The target is RaiA, a ribosome-associated translation inhibitor from the FCB group of bacteria. The site is a largely helical surface, edged by loops, where acidic side chains surround a few nonpolar ones.

Target sequence: MKISITARHFSISEETRAYVDNEIKKILKIFDRIISANIILEKIKDYEYETEIIVQAPIKTLTIHEKDEDLIKSVDLAVGKMIRQLKKYKGQFKTKHEKFNDDQ

The binder is a nanobody, which starts as: EVQLVESGGGVVQPGGSLRLSCVASRITFISYLMAWYRQTPGNQRDWLATISIRLNTVYADSVKGRFTVSRDNAKNTVYLQMNSLRPEDTALYYCRDSERGYWGQGTLVTVSS

Here is the predicted structure of the unmutated complex.
């Protein structure tokens, strides 16, 4: 399993990287079949940031984009939305493949 | 211009506790991400803890379980509760606005018998 954090067109501080790393790890706890999670932070201009999260899961790639005037708020929004999407995907994945898994 | 002012430092015996405060002044400045660092002479500043406006926290391993960061957004204030203090915690403690790169002037904590 692989996590990457990329910042485009700006530098992030040690404390910001630590925060983002901690928040993205919450995504990995949702579904043990996740292959990779990539987070891309971009400064578009002063007071305009975008966070993109790309999660590779079995048979599907999940992608979330969130913009905000504050970098950390864009991260928080993106992580929250990805967690909701992954819970939905996990439920659909288990239902589709539940025939041989009886641990309900 | 923004000014960060730390306070609450002092002399305490090993095993003791202190609560540091950091107040942002000169503007109504509620940063989404605030951090605490510390520095000993001749060394770089060490990151200790980070707190977001939503109260999510992250700690350096060296202080996890002993230090607690908190904030009061209405007062533009960030706190660092330090418990079970050790002589190696002796340092100048700084508050930081990581998004804008501002530092306070620091407050000295001395842990000795």
């Amino acid at each position: 399993m692989k996590i990457s954090i990329t910042a485009r067109h700006f530098s992030i501080s040690e404390e910001t990287r630590a925060y983002v790393d901690n928040e993205i790890k919450k995504i990995l706890k949702i579904f043990d079949r996740i292959i990779s999670a990539n987070i891309i932070l971009e400064k578009i201009k002063d007071y305009e940031y975008e966070t993109e999260i790309i999660v590779q899961a079995p048979i599907k790639t999940l992608t979330i984009h969130e913009k905000d005037e504050d970098l950390i708020k864009s991260v928080d929004l993106a992580v929250g939305k990805m967690i909701r999407q992954l819970k939905k995907y996990k439920g659909q994945f288990k239902t589709k493949h539940e025939k041989f898994n009886d641990d309900q | 211009e923004v000014q960060l002012v730390e306070s609450g430092g002092g002399v305490v015996q090993p095993g003791g506790s202190l609560r540091l405060s950091c107040v942002a002044s000169r503007i109504t400045f509620i940063s989404y991400l605030m951090a605490w660092y510390r520095q000993t002479p001749g060394n770089q500043r060490d990151w200790l803890a980070t707190i977001s406006i939503r109260l999510n926290t992250v700690y350096a391993d060296s202080v996890k379980g002993r230090f607690t960061v908190s904030r009061d957004n209405a007062k533009n204030t960030v706190y660092l509760q330090m418990n079970s203090l050790r002589p190696e915690d002796t340092a100048l403690y700084y508050c930081r606005d990581s998004e804008r790169g501002y530092w306070g002037q620091g407050t000295l904590v001395t842990v000795s018998s």

Numbering runs sequentially along each chain and follows no antibody scheme. All structures and binding changes here are computational predictions, not experimental observations.

At the start, the binder's CDR1 lies against target Ile72 and its neighbours, and CDR2 covers target Tyr19. Framework residues Tyr37 and Trp47 join CDR3 around target Glu15. Each variant is made from the running best, initially this starting design, and its replacements are kept only if it comes out ahead.

## Variant 1

What follows from Tyr32 to Arg, Arg54 to Tyr and Val58 to Thr in the binder? The modelled interaction gets much weaker. Tyr32 in CDR1 originally rests on target Asp70, Ile72 and Lys73. In CDR2, Arg54 grazes target Asp76, and Val58 meets target Ala18, Tyr19 and Asn22. The variant has no reliable placement, so lost nonpolar packing is only a possible cause.

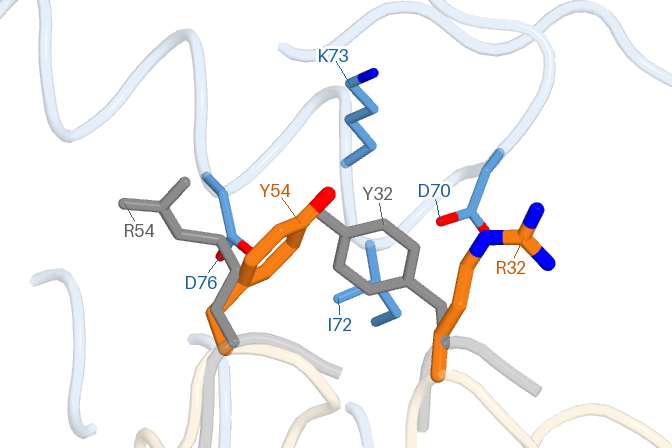
Tyr32 to Arg and Arg54 to Tyr, with old side chains gray, new ones orange, and target Asp70, Ile72, Lys73 and Asp76 blue. Here and below, any dashes link polar atoms that lie close in one sampled model; the text follows the consensus of the predictions, so the two can differ.

## Variant 2

How do Leu33 to Phe and Ser98 to Leu fare? They are predicted to impair binding severely. Leu33 in CDR1 sits among target Glu15, Thr16, Tyr19 and Ile72, while Ser98 in CDR3 touches Glu15. Larger side chains may crowd this area, though their positions are uncertain.

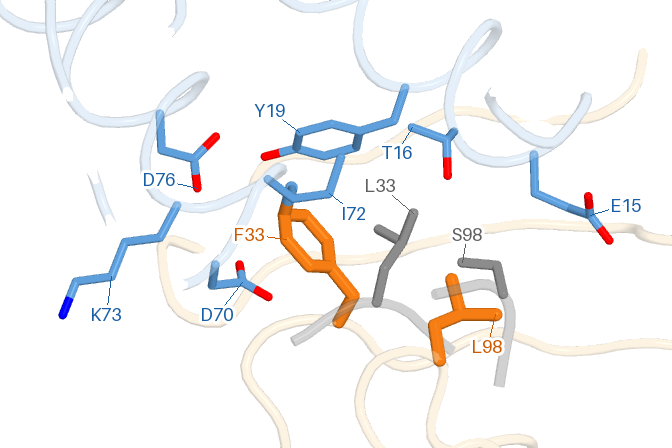
Leu33 to Phe and Ser98 to Leu, with target Glu15, Thr16, Tyr19 and Ile72.

## Variant 3

What about Leu33 to Lys with Glu99 to Tyr? This pair comes out far behind in the prediction. Glu99 in CDR3 only brushes target Ile72, whereas Leu33 nestles between Ile72 and target Tyr19. Burying a lysine there could be costly, but no dependable complex supports that inference.

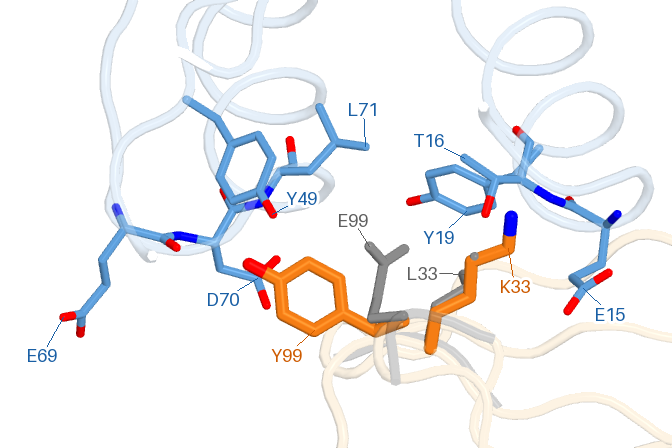
Leu33 to Lys and Glu99 to Tyr, overlaid on the earlier pose with target Glu15, Tyr19, Glu69 and Asp70.

## Variant 4

What is the effect of Leu33 to Asn, Ala35 to Tyr and Arg96 to Asn? Together they are predicted to diminish binding sharply. Ala35 in CDR1 touches target Glu15, and Arg96 in CDR3 forms a salt bridge with it. The new arrangement is unresolved, but asparagine supplies neither arginine's charge nor leucine's nonpolar surface, and tyrosine needs far more room than alanine.

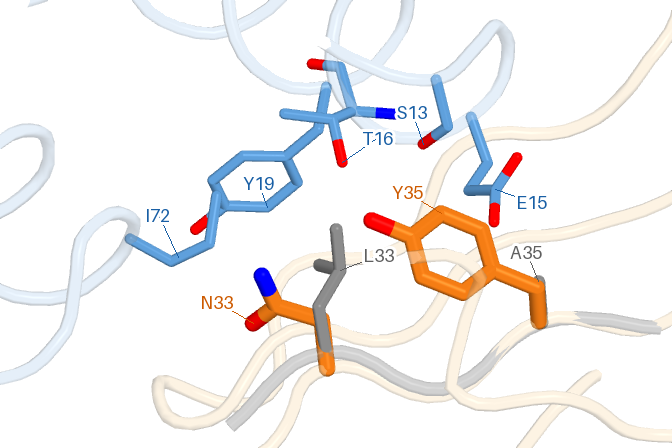
Leu33 to Asn and Ala35 to Tyr, overlaid on the earlier pose with target Glu15, Tyr19 and Ile72.

## Variant 5

How does CDR2 respond to Arg54 to His, Asn56 to Arg and Val58 to Tyr? The modelled interaction becomes far weaker. In the running best, Asn56 hydrogen bonds to target Tyr19, which Val58 also touches. Two bulkier residues may spoil that fit, although the model cannot place the variant with confidence.

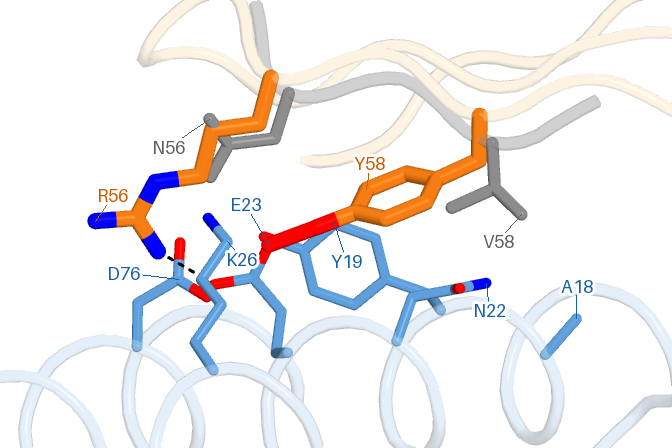
Val58 to Tyr and Asn56 to Arg, with target Ala18, Tyr19, Asn22 and Lys26.

## Variant 6

Where do Ser52 to Ala and Ser98 to Thr leave the design? It comes out behind in the prediction. Ser52 in CDR2 lies against target Tyr19, and Ser98 against target Glu15. One replacement removes a hydroxyl and the other adds a methyl group, but without a trustworthy structure neither can be singled out.

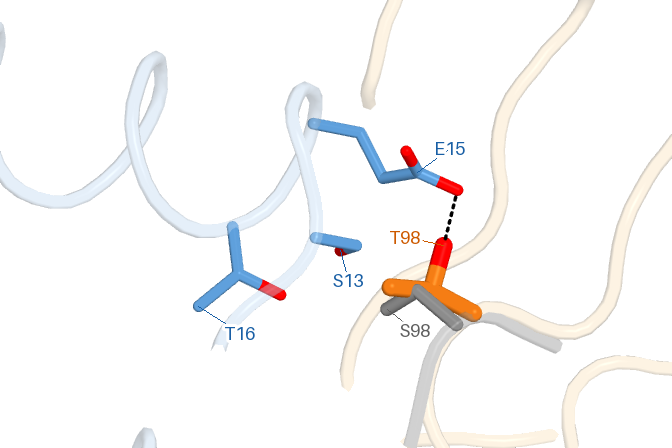
Ser98 to Thr, with target Ser13, Glu15 and Thr16.

## Variant 7

What do Phe29 to Ser and Ile30 to Leu do? They are predicted to improve binding, and this variant becomes the running best. Neither CDR1 position keeps steady contact with the target before or after, so the contacts do not explain the gain. An effect on loop shape is one possibility.

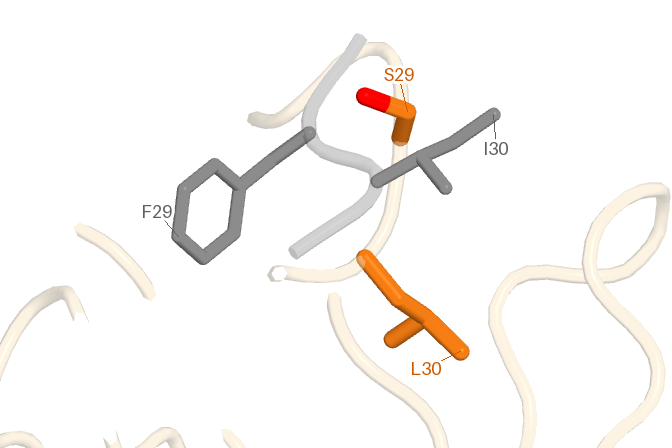
Phe29 to Ser and Ile30 to Leu, with no target residue near enough to draw.

## Variant 8

What comes of Tyr32 to Phe, Thr50 to Phe and Arg96 to His? The variant falls far behind the running best in the prediction. Position 32 loses its hydroxyl beside target Asp70, Ile72 and Lys73, and position 50 in CDR2 gains bulk where threonine meets target Tyr19. Histidine is also unlikely to preserve arginine's salt bridge to target Glu15. With the new contacts unknown, any of these could matter.

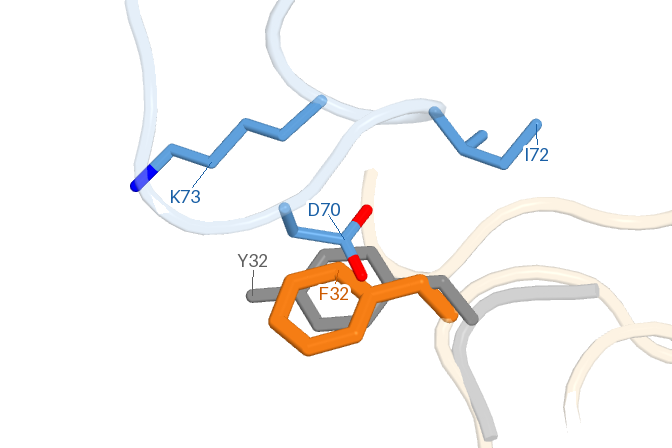
Tyr32 to Phe, with target Asp70, Ile72 and Lys73.

## Variant 9

How do Leu33 to Val, Arg54 to Glu and Glu99 to Leu fare? The combination is predicted to boost binding, and all three join Ser29 and Leu30 in the running best.

Beforehand, Glu99 sits close to target Asp70, another negative charge. Leu99 instead lies against target Tyr47, Glu69 and Asp70, plausibly exchanging repulsion for packing. The smaller Val33 keeps only target Ile72 among leucine's partners, and Glu54 gives up arginine's contact with target Asp76.

Elsewhere, binder Tyr32 moves from target Asp70 to hydrogen bond with Asp76. Target Glu15 gains a hydrogen bond from binder Thr50 while losing packing against Ala35 and Tyr37. The credit belongs to the replacements as a group.

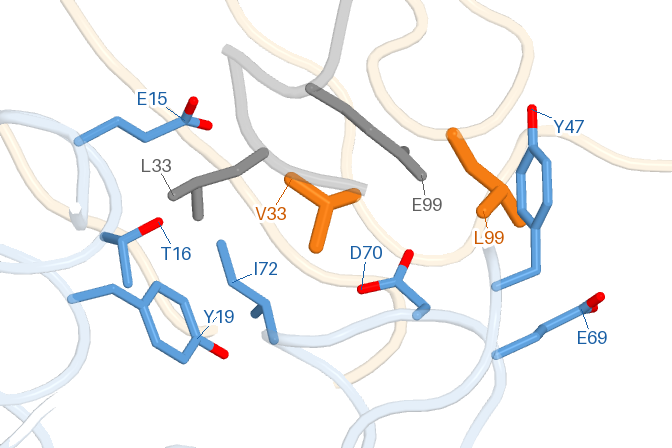
Leu33 to Val and Glu99 to Leu, with target Tyr19, Tyr47, Glu69, Asp70 and Ile72.

## Variant 10

What happens with Tyr32 to Thr and Val58 to Ala? The modelled interaction weakens greatly. In the running best, Tyr32 spans target Ile72, Lys73 and Asp76, and Val58 covers target Ala18 and Tyr19. Shorter side chains probably leave both patches less well covered, though no reliable complex emerges.

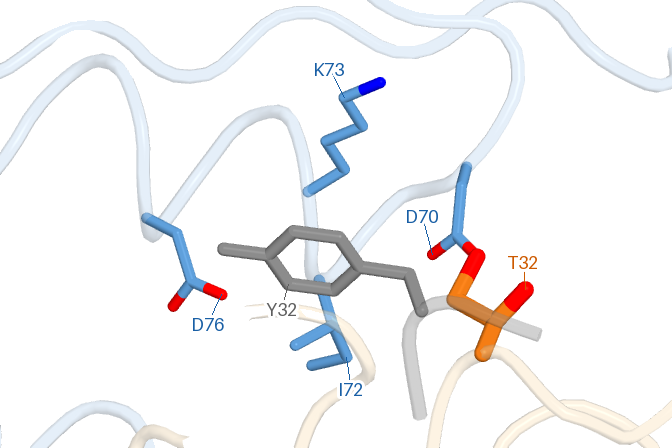
Tyr32 to Thr, with target Asp70, Ile72, Lys73 and Asp76.

## Variant 11

What results from Ala35 to Ser, Ser52 to Gly and Leu99 to Phe? They are predicted to diminish binding greatly. Ser35 gains a hydrogen bond to target Glu15, which alanine hardly reaches, and Phe99 keeps leucine's partners. However, Gly52 loses serine's hydrogen bond and most of its contact with target Tyr19, and binder Asn56 loses a hydrogen bond to target Lys26. These CDR2 losses may outweigh the new bond.

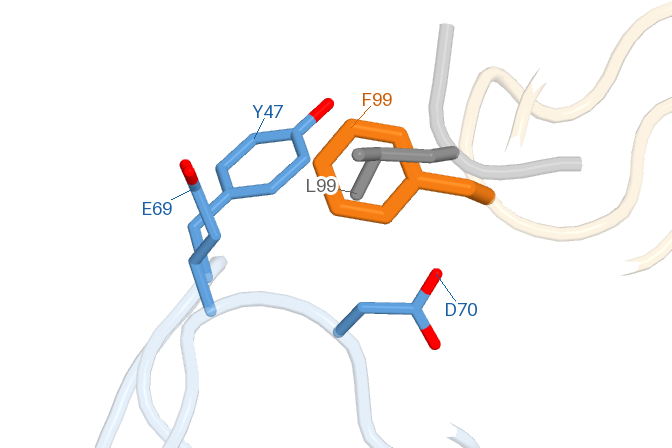
Leu99 to Phe, with target Tyr47, Glu69 and Asp70.

## Variant 12

How does a design with Tyr32 to His, Thr57 to Ser and Leu99 to Arg compare? It comes out behind in the prediction. His32 keeps the hydrogen bond to target Asp76 but loses Ile72. Arg99 forms a salt bridge with target Glu69, yet leaves Tyr47 and Asp70 and approaches the target's positive Lys73. In CDR2, position 57 loses its backbone hydrogen bond to target Asn22, and Asn56 its hydrogen bond to target Tyr19. The salt bridge apparently does not repay these costs.

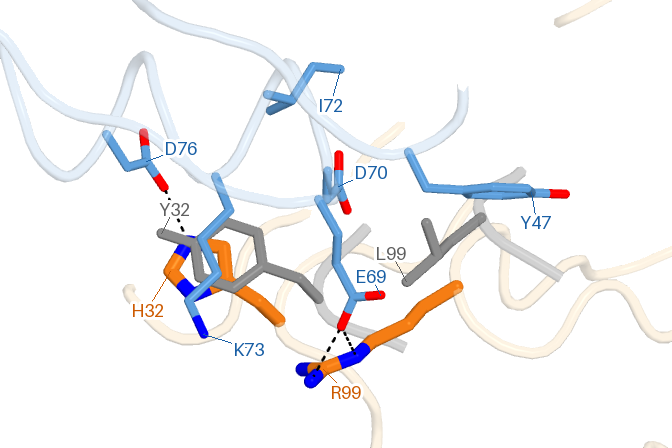
Tyr32 to His and Leu99 to Arg, with target Tyr47, Glu69, Ile72, Lys73 and Asp76.

## Variant 13

What about Ser52 to Val, Val58 to Met and Leu99 to Gln? This set is predicted to impair binding heavily. Valine cannot reproduce serine's side-chain hydrogen bonding at target Tyr19, methionine adds length near target Ala18, and glutamine is more polar than the leucine against target Tyr47. These remain possible causes, since the bound geometry is uncertain.

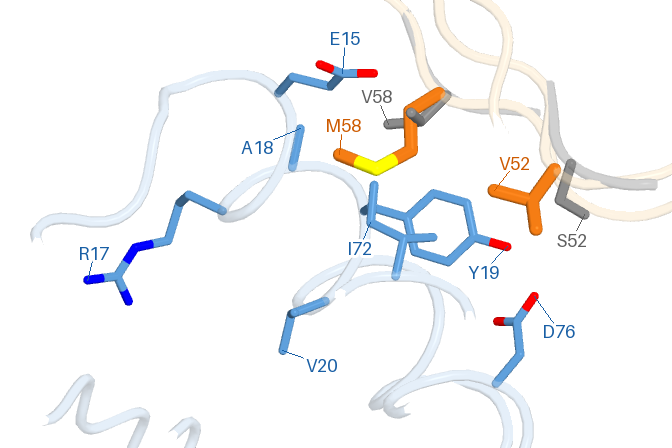
Val58 to Met and Ser52 to Val, overlaid on the earlier pose with target Glu15, Ala18 and Tyr19.

## Variant 14

Where do Tyr32 to His, Ser98 to Asp and Leu99 to Val lead? The modelled interaction gets far weaker. Ser98 skims target Glu15, so aspartate could introduce repulsion. The other replacements shorten side chains that reach target Ile72 and Tyr47. The model settles on no clear arrangement to test either idea.

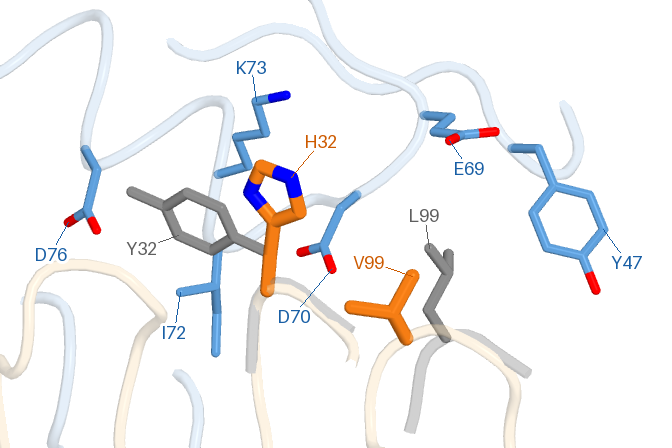
Tyr32 to His and Leu99 to Val, overlaid on the earlier pose with target Tyr47, Glu69, Ile72 and Asp76.

## Variant 15

What is the effect of Tyr32 to Asp, Val33 to Trp and Val58 to Leu? The prediction puts this variant far behind. Aspartate could repel target Asp76, tyrosine's hydrogen bond partner. Tryptophan may crowd target Ile72, and leucine may fit poorly on target Ala18 and Tyr19, though none of the new contacts can be established.

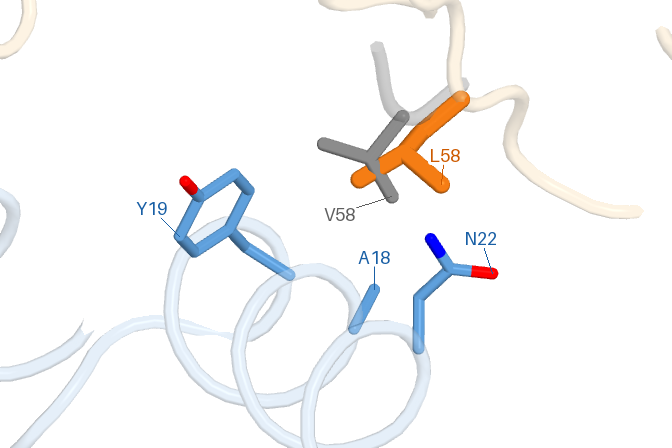
Val58 to Leu, with target Ala18, Tyr19 and Asn22.

## Variant 16

How do Ser52 to Tyr and Val58 to Leu act together? They are predicted to diminish binding steeply. Both original residues are compact and touch target Tyr19. The variant's placement is doubtful, but added bulk might hold CDR2 away from the helix.

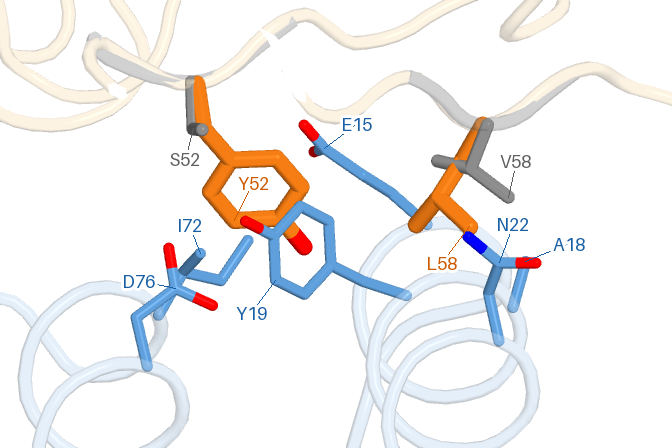
Val58 to Leu and Ser52 to Tyr, overlaid on the earlier pose with target Ala18, Tyr19 and Asn22.

## Variant 17

What follows from Thr57 to Val, Val58 to Gly and Ser98 to Glu? The modelled interaction is much weaker. Glycine removes the side chain covering target Ala18 and Tyr19, and might loosen the neighbouring backbone's hydrogen bond to target Asn22. Glutamate could also repel target Glu15. No dependable structure distinguishes these possibilities.

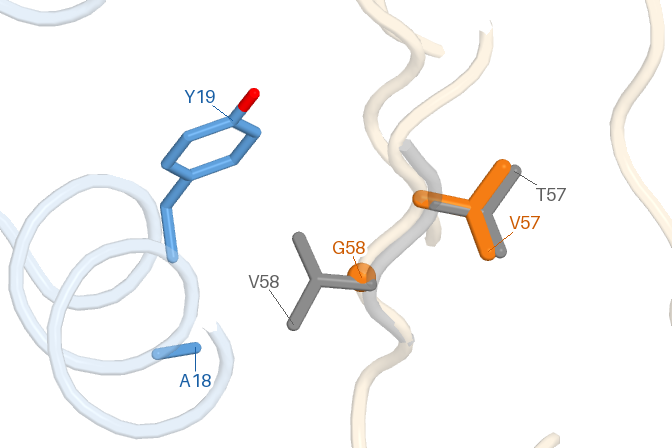
Val58 to Gly and Thr57 to Val, overlaid on the earlier pose with target Ala18 and Tyr19.

## The overall best and its lessons

Variant 9 is the overall best, far ahead of the start in the prediction, with an interface modelled at moderate confidence. It carries Phe29 to Ser, Ile30 to Leu, Leu33 to Val, Arg54 to Glu and Glu99 to Leu.

Final sequence: EVQLVESGGGVVQPGGSLRLSCVASRITSLSYVMAWYRQTPGNQRDWLATISIELNTVYADSVKGRFTVSRDNAKNTVYLQMNSLRPEDTALYYCRDSLRGYWGQGTLVTVSS

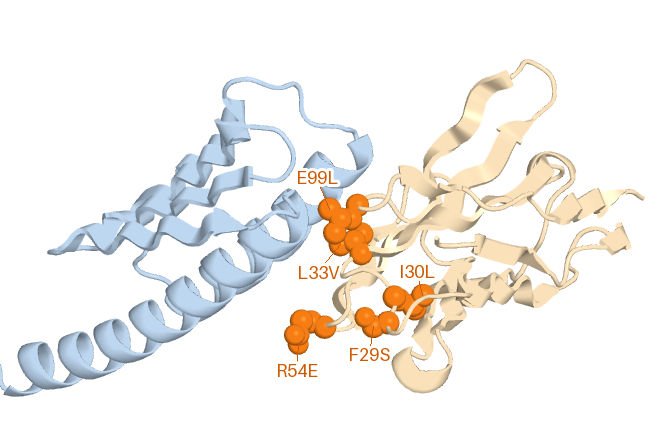
The final complex, with the target pale blue, the binder pale orange and side chains that differ from the start as orange spheres.

Because every variant combines replacements, preferences at single positions are inferences. Along the target helix bearing Tyr19, the predictions favor compact CDR2 residues: Ser52 and Asn56 for hydrogen bonds to Tyr19, Thr57 for a backbone bond to target Asn22, and Val58 for nonpolar packing. Binder Tyr37 and Thr50 offer hydrogen bonds to target Glu15, with Trp47 lying alongside, although the two framework positions are never varied.

Around target Ile72, the predictions favor a small nonpolar residue at binder position 33 and tyrosine at 32, which combines ring packing with a hydrogen bond to target Asp76. At binder position 99, they favor leucine against target Tyr47, Glu69 and Asp70. They weigh against charge at binder positions 32, 33 and 99, large rings at 33, acids at 98, and replacing Ser52, Val58 or Arg96.